Engineer: The target is a SpoVT-AbrB domain-containing protein from Oceanobacillus.

Target sequence: MIFLKKVRASDKSGIINLPKKERTKFGFEPGTLLEIHLKGKEIWIYHSGLDDKKNQRYVSTKGSITIPAEFRRLLGITEPTPLSLYVDIEKEAFILKKD

Starting antibody Fv, numbered sequentially along each chain (H: heavy, L: light, with target residues unprefixed): VH: QVQLVQSGAEVKKPGSSVKVSCKASGYKLIEAALHWVRQAPGQGLEWIGYIVPVFGTTEYNQKFKDKATITADESTNTAYMELSSLRSEDTAVYYCARLGPRFQYWGQGTLVTVSS VL: DIQMTQSPSTLSASVGDRVTITCSASSSVDVLHWYQQKPGKAPKLLIYTDNKLQSGVPARFSGSGSGTEFTLTISSLQPDDFATYYCHQREVPPFTFGQGTKVEVK

Computed backbone of the complex, before any changes:
């Protein structure tokens, strides 16, 4: 797990921008359906289509993704909440943690 | 299993248009972007553009922006590419493709022949 | 636009030869793919994300490089490997291919 940068979810929608270099390496092009998984206090973002999952979100035309409102509520994430963004190269995943 | 099945070969006169279809099965078209690529006889591959069906947005190679129109119909799980004002240099095999880094699916190709 | 230039354009080789194909990008790219194409067939992905081998592709194929210079190597050419090879970037639209390298029987 490698630290990339600090981020914040956008106000009303819970949007996180995925850095272009890493999303390109993982093949997260616009319109890609990703799975978002809450694992403990970590939010994992990876390719959909491995298993039947409940929390799938599209990569936007700008390379962003929406964090499920349920996960934001469970972790107490609002716009001013600072988050740390990580990647796992082997699993081709983005990971969000609260600071 | 994922498949992309394209419409059959077309022979067209210069100045006319053609609409190539690409029907997806084994996945919903809205799950990923769909690309169009062409290959003129004896030539290399050229990217034409893509559609992001869930958003209805398109992006084109500037070379083809006035030539190609890419659309998708979610209800039939089918994408289309229309080529307008055909010229002899538009003679090529046209492919639709879902281009993930690990999972790629290509249509069988559609030969469009433009002859005077 | 990012121009992808392959070298050589045509290569004559014998079974057992080590074959090296290069791809130069006009500006740096982080992700490069390699395709094999045989006449009358759609392209087939060989190498994705610079050096990762697609499932079912023989281990004699390898990819290397970064930035502006990338290499596809076939360690010991087999009869099935006579084909045309393309590099491809899908990072910056337009998503460009190299012009192709035809590997043919010497």
């Amino acid at each position: 797990m490698i630290f990339l940068k600090k981020v914040r979810a956008s106000d009303k929608s819970g949007i996180i921008n995925l850095p272009k270099k890493e999303r390109t390496k993982f093949g997260f092009e616009p319109g890609t359906l990703l799975e978002i998984h809450l694992k403990g206090k970590e939010i994992w973002i990876y390719h959909s289509g491995l298993d039947d999952k409940k929390n799938q979100r599209y990569v936007s035309t700008k390379g962003s993704i929406t964090i499920p409102a349920e996960f934001r509520r469970l972790l107490g994430i609002t716009e001013p909440t600072p988050l740390s963004l990580y990647v796992d190269i082997e699993k081709e995943a983005f990971i969000l943690k609260k600071d | 299993q994922v498949q992309l099945v394209q419409s059959g070969a077309e022979v067209k006169k210069p100045g006319s248009s053609v609409k190539v279809s690409c029907k997806a099965s084994g996945y919903k078209l809205i799950e990923a972007a769909l690309h169009w690529v062409r290959q003129a006889p004896g030539q290399g591959l050229e990217w034409i553009g893509y559609i992001v069906p869930v958003f209805g947005t398109t992006e084109y190679n500037q070379k083809f922006k006035d030539k190609a129109t890419i659309t998708a119909d979610e209800s039939t799980n089918t994408a289309y590419m229309e080529l307008s004002s055909l010229r002899s240099e538009d003679t090529a095999v046209y492919y639709c493709a879902r281009l993930g880094p690990r999972f790629q699916y290509w249509g069988q190709g559609t030969l469009v022949t433009v002859s005077s | 636009d990012i121009q992808m230039t392959q070298s050589p354009s045509t290569l004559s080789a014998s079974v057992g030869d080590r074959v090296t194909i290069t791809c130069s990008a006009s500006s740096s790219v982080d992700v490069l793919h390699w395709y094999q194409q045989k006449p009358g067939k759609a392209p087939k992905l060989l190498i994705y994300t610079d050096n990762k081998l697609q499932s079912g592709v023989p281990a004699r194929f390898s990819g290397s490089g970064s930035g502006t210079e990338f290499t596809l190597t076939i360690s010991s050419l087999q009869p099935d490997d006579f084909a045309t090879y393309y590099c491809h970037q899908r990072e910056v639209p337009p998503f460009t291919f190299g012009q192709g390298t035809k590997v043919e029987v010497k």

Analyst: Every structure and outcome here is a model's prediction, untested by experiment.

Engineer: H:Phe55 in CDR-H2 lies against Val59 and Ser60. What is the expected effect of H:Phe55→Trp?

Analyst: Binding is likely impaired relative to the starting design, which remains the parent for the next step. The model cannot place the complex reliably, so there are no new contacts to read. The larger ring may not fit.

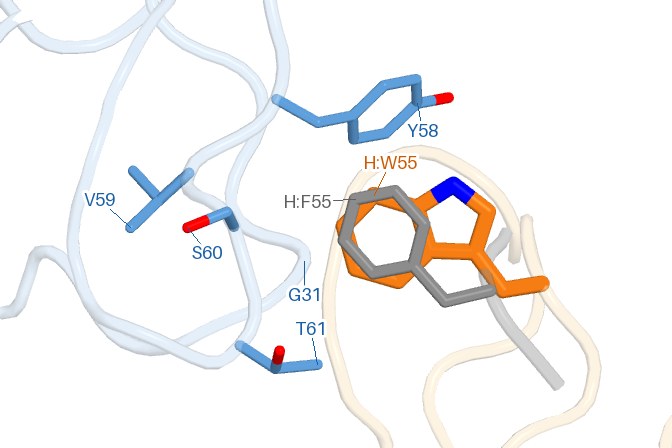
H:Phe55→Trp near Val59, Ser60 and Thr61, with the old side chain gray, the new one orange and target residues blue. In every panel, a dashed line is a polar contact in that particular model; a bond that most other predictions lack is treated as absent in the text.

Engineer: H:Glu31 in CDR-H1 makes a backbone-to-backbone hydrogen bond with Leu33. Suppose we introduce H:Glu31→Lys?

Analyst: Predicted binding improves, and this becomes the parent. Lysine keeps that bond, rests against Leu33, hydrogen-bonds to the Leu50 backbone and forms a salt bridge with Asp52. H:Lys28 also pairs with Asp52, while H:Val2 meets Leu50 and H:Arg102 meets His47. Removing a negative charge near Asp51 and Asp52 may be the main benefit.

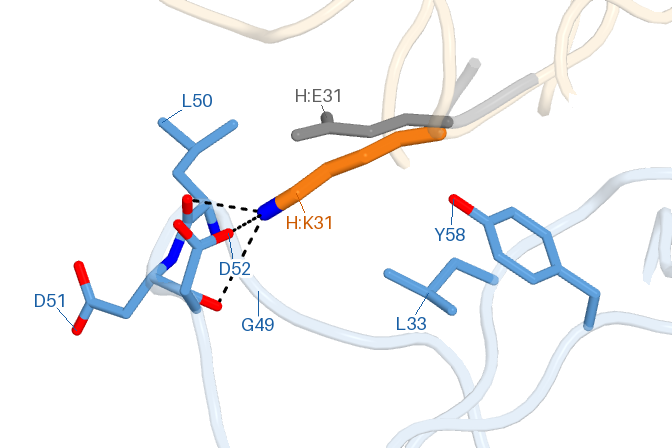
H:Glu31→Lys with Leu33, Leu50, Asp51 and Asp52.

Engineer: L:Thr49 in CDR-L2 hydrogen-bonds to the Lys25 backbone. How would you characterise L:Thr49→Glu?

Analyst: Greatly impaired binding, by prediction, so threonine stays. No trustworthy binding arrangement emerges. Glutamate probably cannot replace a short hydroxyl donor at the backbone, and its charge may clash with Glu92.

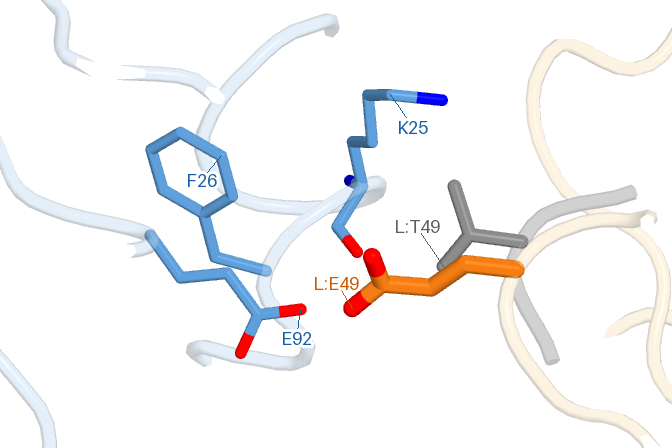
L:Thr49→Glu with Lys25, Phe26 and Glu92.

Engineer: H:Ala33 in CDR-H1 only grazes Glu29, Pro30 and Gly31. What is expected from H:Ala33→Pro?

Analyst: Likely a large improvement, and it is carried forward. Proline itself still touches lightly, now reaching Thr32 too, but its neighbours shift. H:Val54 meets Gly31, H:Phe55 meets Pro30 and H:Pro101 meets Phe26. Meanwhile H:His35 loses its hydrogen bond to Glu29, H:Val52 leaves Pro30 and H:Phe103 leaves Gly49. Proline restricts the backbone, so it may hold the loop in a shape that seats the binder better.

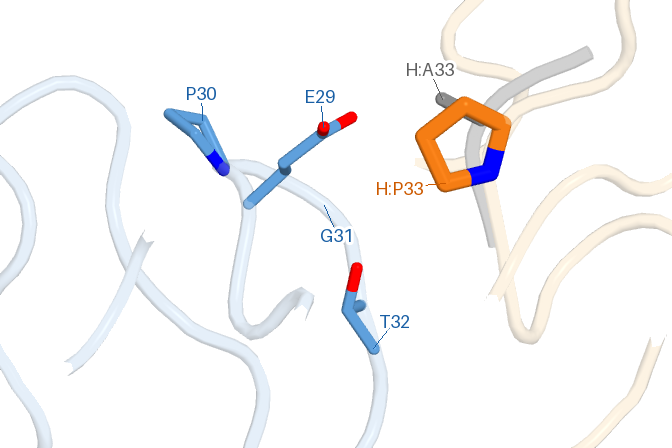
H:Ala33→Pro with Glu29, Pro30, Gly31 and Thr32.

Engineer: L:Arg90 in CDR-L3 forms a salt bridge with Glu29. What would happen with L:Arg90→Tyr?

Analyst: Probably little change in predicted binding, and arginine is kept. Tyrosine lies against Glu29 and hydrogen-bonds to it, apparently standing in for the charge pair. H:Phe103 gains contact with His47, while H:Pro101 loses Phe26 and L:Lys52 loses a hydrogen bond to the Ile89 backbone.

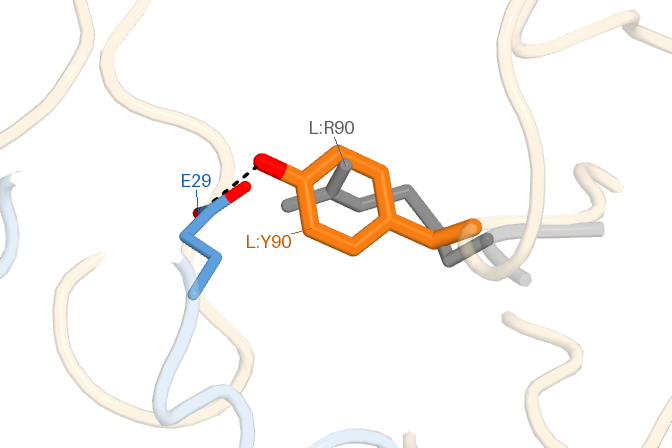
L:Arg90→Tyr with Glu29.

Engineer: In this parent, H:Phe55 covers Pro30, Gly31, Ser60 and Thr61. How does H:Phe55→Gly fare?

Analyst: Much weaker binding is predicted, so it is dropped. Glycine makes no lasting contact. H:Pro33 gains Gly31, but H:Val54 loses it, and the Phe26 and Ile89 contacts go. The ring seems to brace the binder across a target loop and strand.

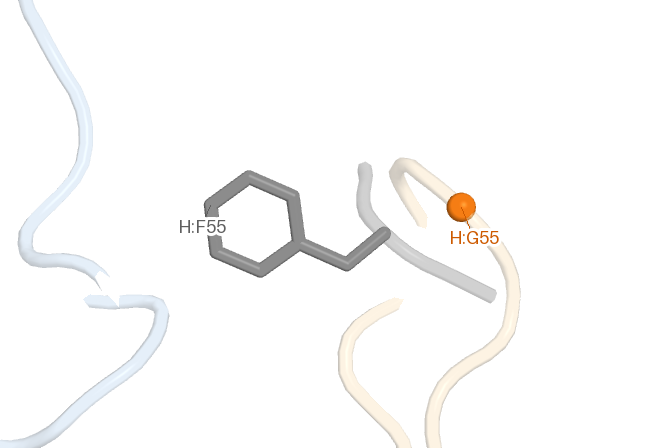
H:Phe55→Gly, with the previous binder overlaid on the new pose and no target residue near enough to draw.

Engineer: What do you expect from H:Phe55→Leu on that same patch?

Analyst: Binding is likely far worse than the parent's, and phenylalanine stays. Leucine merely brushes Thr61, and the Phe26 and Ile89 contacts go again. Being hydrophobic appears insufficient without a broad, flat face.

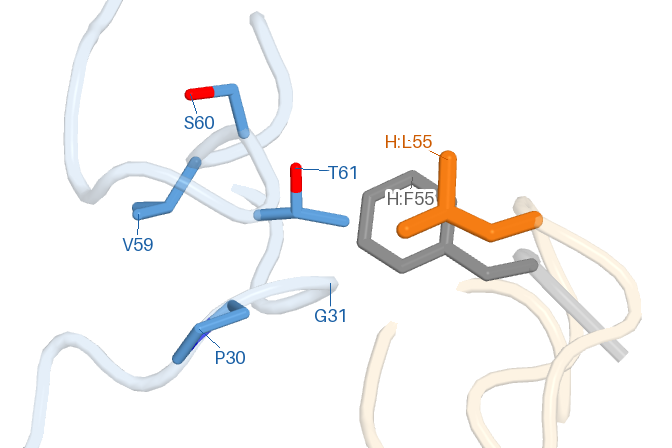
H:Phe55→Leu with Pro30, Gly31, Ser60 and Thr61.

Engineer: L:Asp30 in CDR-L1 rests against Lys25. Suppose it changes, L:Asp30→Ser?

Analyst: Binding would probably be much the same in the model, and the parent stands. Serine only skims Lys25, which suggests that aspartate's contact and charge contribute little.

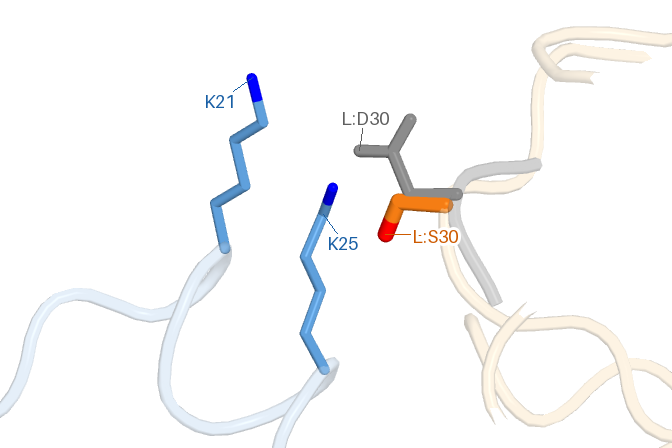
L:Asp30→Ser with Lys21 and Lys25.

Engineer: How would you describe H:Phe55→His, at the ring spanning Pro30 to Thr61?

Analyst: Severely impaired predicted binding, so it is not kept. Histidine holds no stable contact, Gly31 passes from H:Val54 to H:Pro33, and the Ile89 bond is lost. Its ring is flat, but perhaps too small and polar.

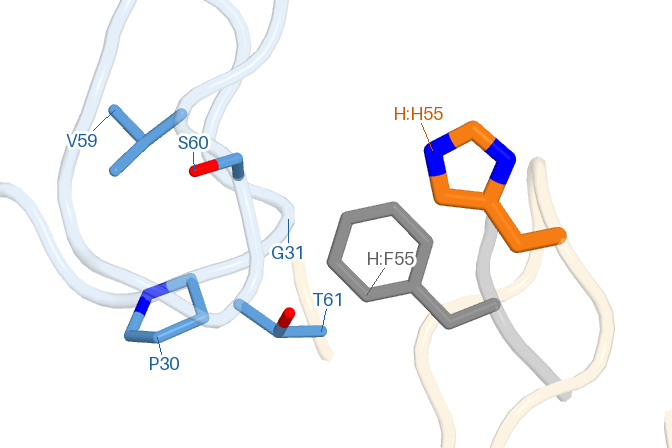
H:Phe55→His with Pro30, Gly31, Ser60 and Thr61.

Engineer: And the expected outcome of H:Phe55→Val, facing those same residues?

Analyst: Likely far below the parent, which is retained. Valine finds no consistent partner, H:Val54 loses Gly31, and the Phe26 and Ile89 contacts disappear. A short, branched side chain presumably cannot reach across the patch.

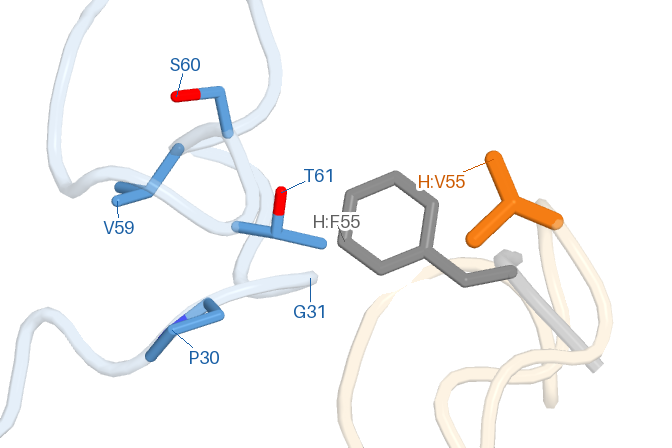
H:Phe55→Val with Pro30, Gly31, Ser60 and Thr61.

Engineer: H:Tyr27 in CDR-H1 has only a glancing contact with Leu50. What would H:Tyr27→Arg do?

Analyst: It would probably weaken binding, the model says, so tyrosine stays. Yet arginine hydrogen-bonds to Ser48 and the backbones of Ser48 and Gly49, and lies against Leu50, while H:Phe103 gains His47. These contacts do not explain the decline. Tyrosine may help support its own loop.

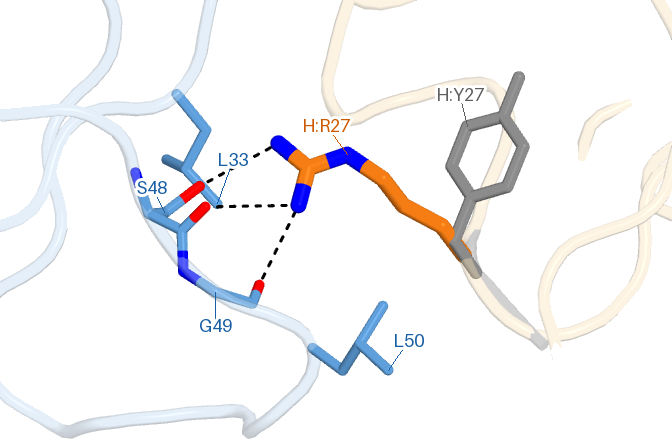
H:Tyr27→Arg with Ser48, Gly49 and Leu50.

Engineer: How does H:Phe55→Gln come out, where the ring meets Pro30, Gly31, Ser60 and Thr61?

Analyst: Greatly weakened binding is predicted, and it is discarded. Glutamine just grazes Thr61. H:His35 regains its bond to Glu29, but Gly31 again passes from H:Val54 to H:Pro33 and the Ile89 bond goes. A flexible polar chain seems a poor substitute for a rigid nonpolar ring.

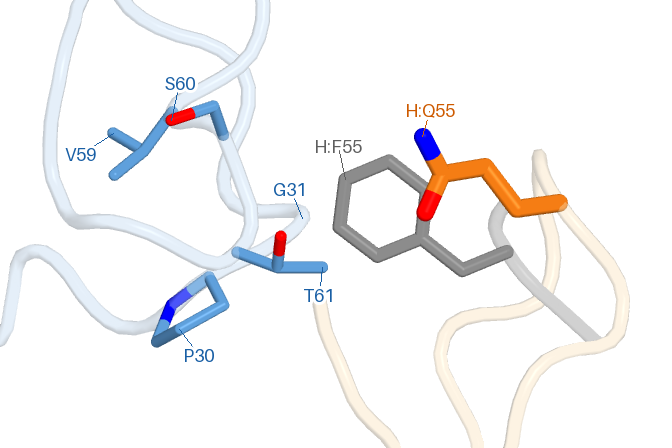
H:Phe55→Gln with Pro30, Gly31, Ser60 and Thr61.

Engineer: H:Lys31 now engages Leu33, the backbones of Leu50 and Asp51, and Asp52. What is expected of H:Lys31→Tyr?

Analyst: Binding is likely comparable to the parent's, so lysine remains. Tyrosine preserves both the backbone bond and the packing with Leu33, leans on Leu50 and hydrogen-bonds to Asp52, though L:Lys52 loses Ile89. A positive charge seems optional here.

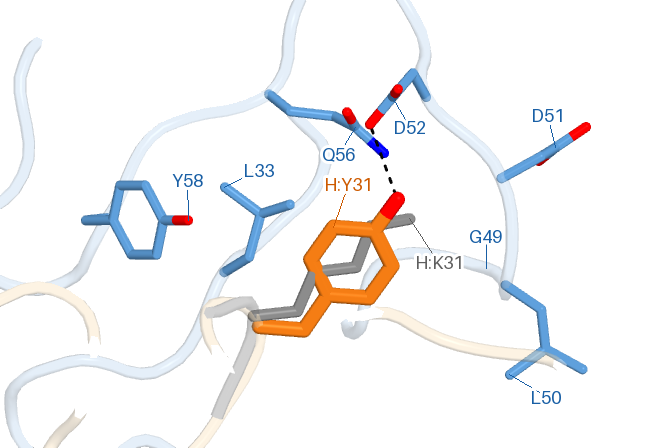
H:Lys31→Tyr with Leu33, Leu50, Asp51 and Asp52.

Engineer: Suppose L:Asp30, against Lys25, undergoes L:Asp30→Tyr?

Analyst: Probably little change in computed binding, and aspartate stays. Tyrosine spreads over Lys20, Lys21 and Thr24, while the Phe26 and Ile89 contacts are lost. Since serine is also neutral, this position appears permissive.

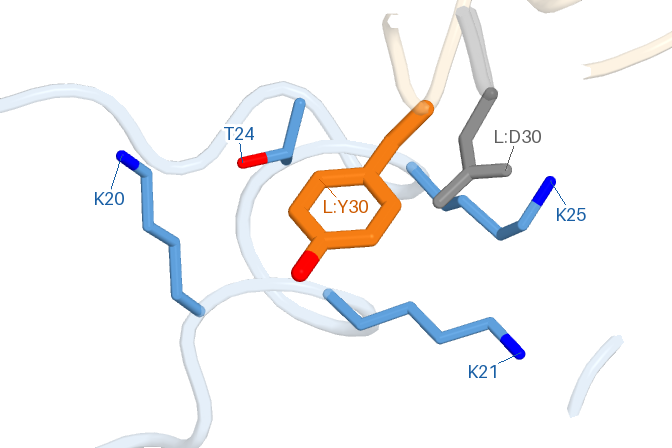
L:Asp30→Tyr with Lys20, Lys21, Thr24 and Lys25.

Engineer: H:Val52 in CDR-H2 sits against Gly31. How would you characterise H:Val52→Asn?

Analyst: Much poorer predicted binding, so valine is retained. Asparagine touches Pro30 and Gly31 only faintly. H:Pro33 gains Gly31, but H:Phe55 loses Pro30 and H:Pro101 loses Phe26. A polar amide probably suits this close fit badly and unsettles the neighbouring ring.

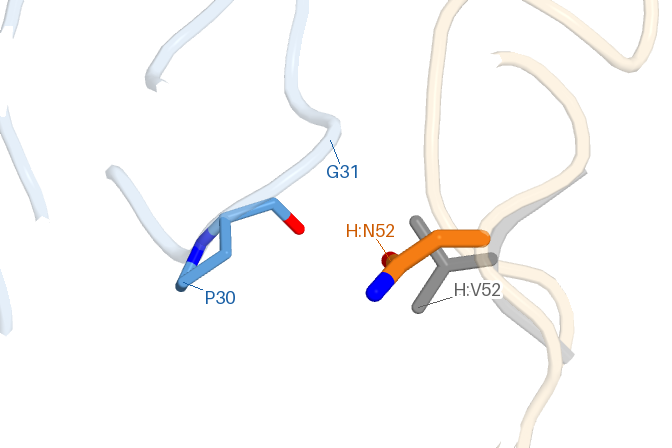
H:Val52→Asn with Pro30 and Gly31.

Engineer: H:Arg102 in CDR-H3 lies against His47 and forms a salt bridge with Glu92. What is expected from H:Arg102→Ser?

Analyst: Binding is likely impaired, and the parent keeps arginine. Serine hydrogen-bonds to Glu92 but offers neither the charge pair nor the packing with His47. Either loss could account for the decline.

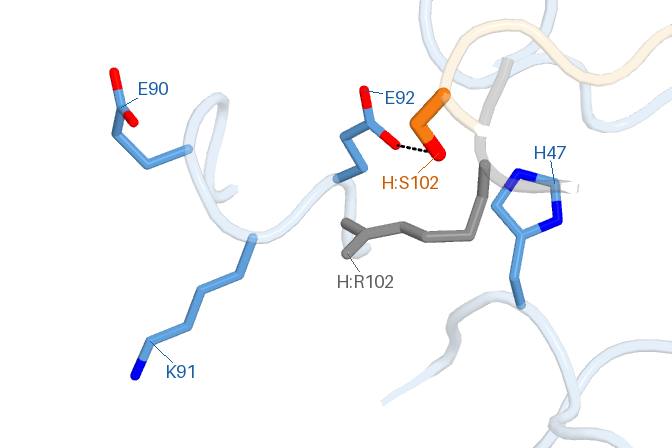
H:Arg102→Ser with His47 and Glu92.

Engineer: What would happen with H:Lys31→Thr, given lysine's ties to Leu33 and the Leu50 to Asp52 stretch?

Analyst: Predicted binding would hardly move, so lysine stays. Threonine keeps only the backbone bond and packing with Leu33, and that appears sufficient. Lysine, tyrosine and threonine all do similarly, which suggests that the earlier gain owes more to removing glutamate than to adding a salt bridge.

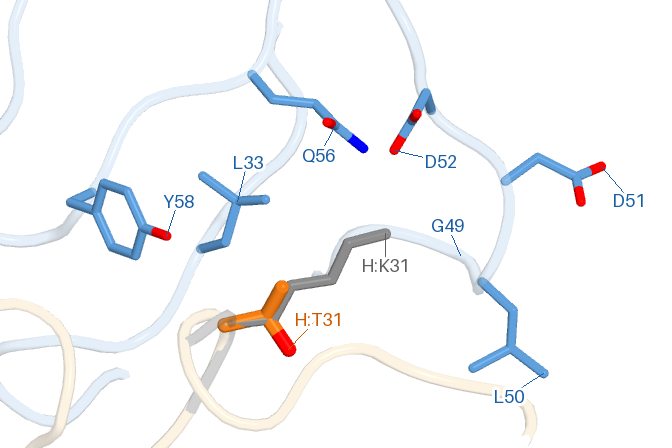
H:Lys31→Thr with Leu33, Leu50, Asp51 and Asp52.

Engineer: H:Phe103 in CDR-H3 rests on Ser48. How does H:Phe103→Ile fare?

Analyst: Improved binding is predicted, and it becomes the parent. Isoleucine settles against His47 instead. H:Lys31 adds a hydrogen bond to the Gly49 backbone and H:Arg102 lies closer along Glu92, although L:Lys52 loses its salt bridge to Glu92. The smaller side chain may let the heavy chain sit more snugly.

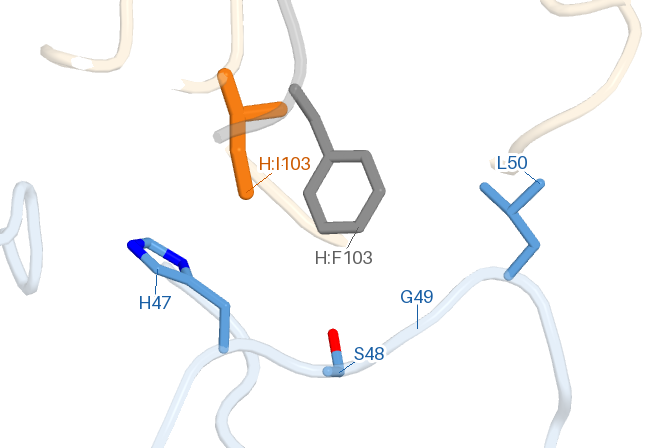
H:Phe103→Ile with His47, Ser48, Gly49 and Leu50.

Engineer: Which design is best overall?

Analyst: The one carrying H:Glu31→Lys, H:Ala33→Pro and H:Phe103→Ile. It is predicted to bind far better than the start, with a confidently modelled interface.

Its sequence is: VH: QVQLVQSGAEVKKPGSSVKVSCKASGYKLIKAPLHWVRQAPGQGLEWIGYIVPVFGTTEYNQKFKDKATITADESTNTAYMELSSLRSEDTAVYYCARLGPRIQYWGQGTLVTVSS VL: DIQMTQSPSTLSASVGDRVTITCSASSSVDVLHWYQQKPGKAPKLLIYTDNKLQSGVPARFSGSGSGTEFTLTISSLQPDDFATYYCHQREVPPFTFGQGTKVEVK

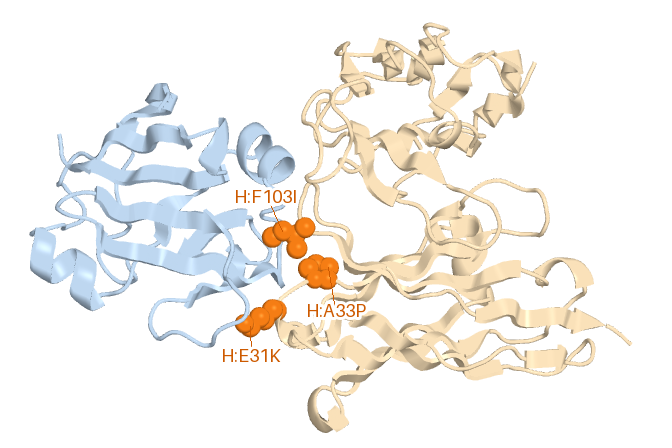
The whole final complex, with the target pale blue, the binder pale orange and side chains that differ from the start as orange spheres.

Engineer: What does this target want from a binder?

Analyst: The predictions favor a close nonpolar fit around Pro30 and Gly31, supplied by H:Val52 and by H:Phe55, which also reaches Ser60 and Thr61. They favor proline at H:33, probably for loop shape. At H:31 they favor a residue that bonds to and rests against Leu33 without bringing negative charge toward Asp51 and Asp52. In CDR-H3, they prefer long, positive H:Arg102 at Glu92 and aliphatic H:Ile103 at His47. On the light chain, the small hydroxyl-bearing L:Thr49 suits the Lys25 backbone, while L:30 accepts varied side chains and L:90 can meet Glu29 with arginine or tyrosine.

They disfavor every replacement tried for H:Phe55, along with glutamate at H:31 or L:49, asparagine at H:52 and serine at H:102. Arginine at H:27 is also disfavored despite its extra hydrogen bonds, so added contacts alone do not promise better predicted binding.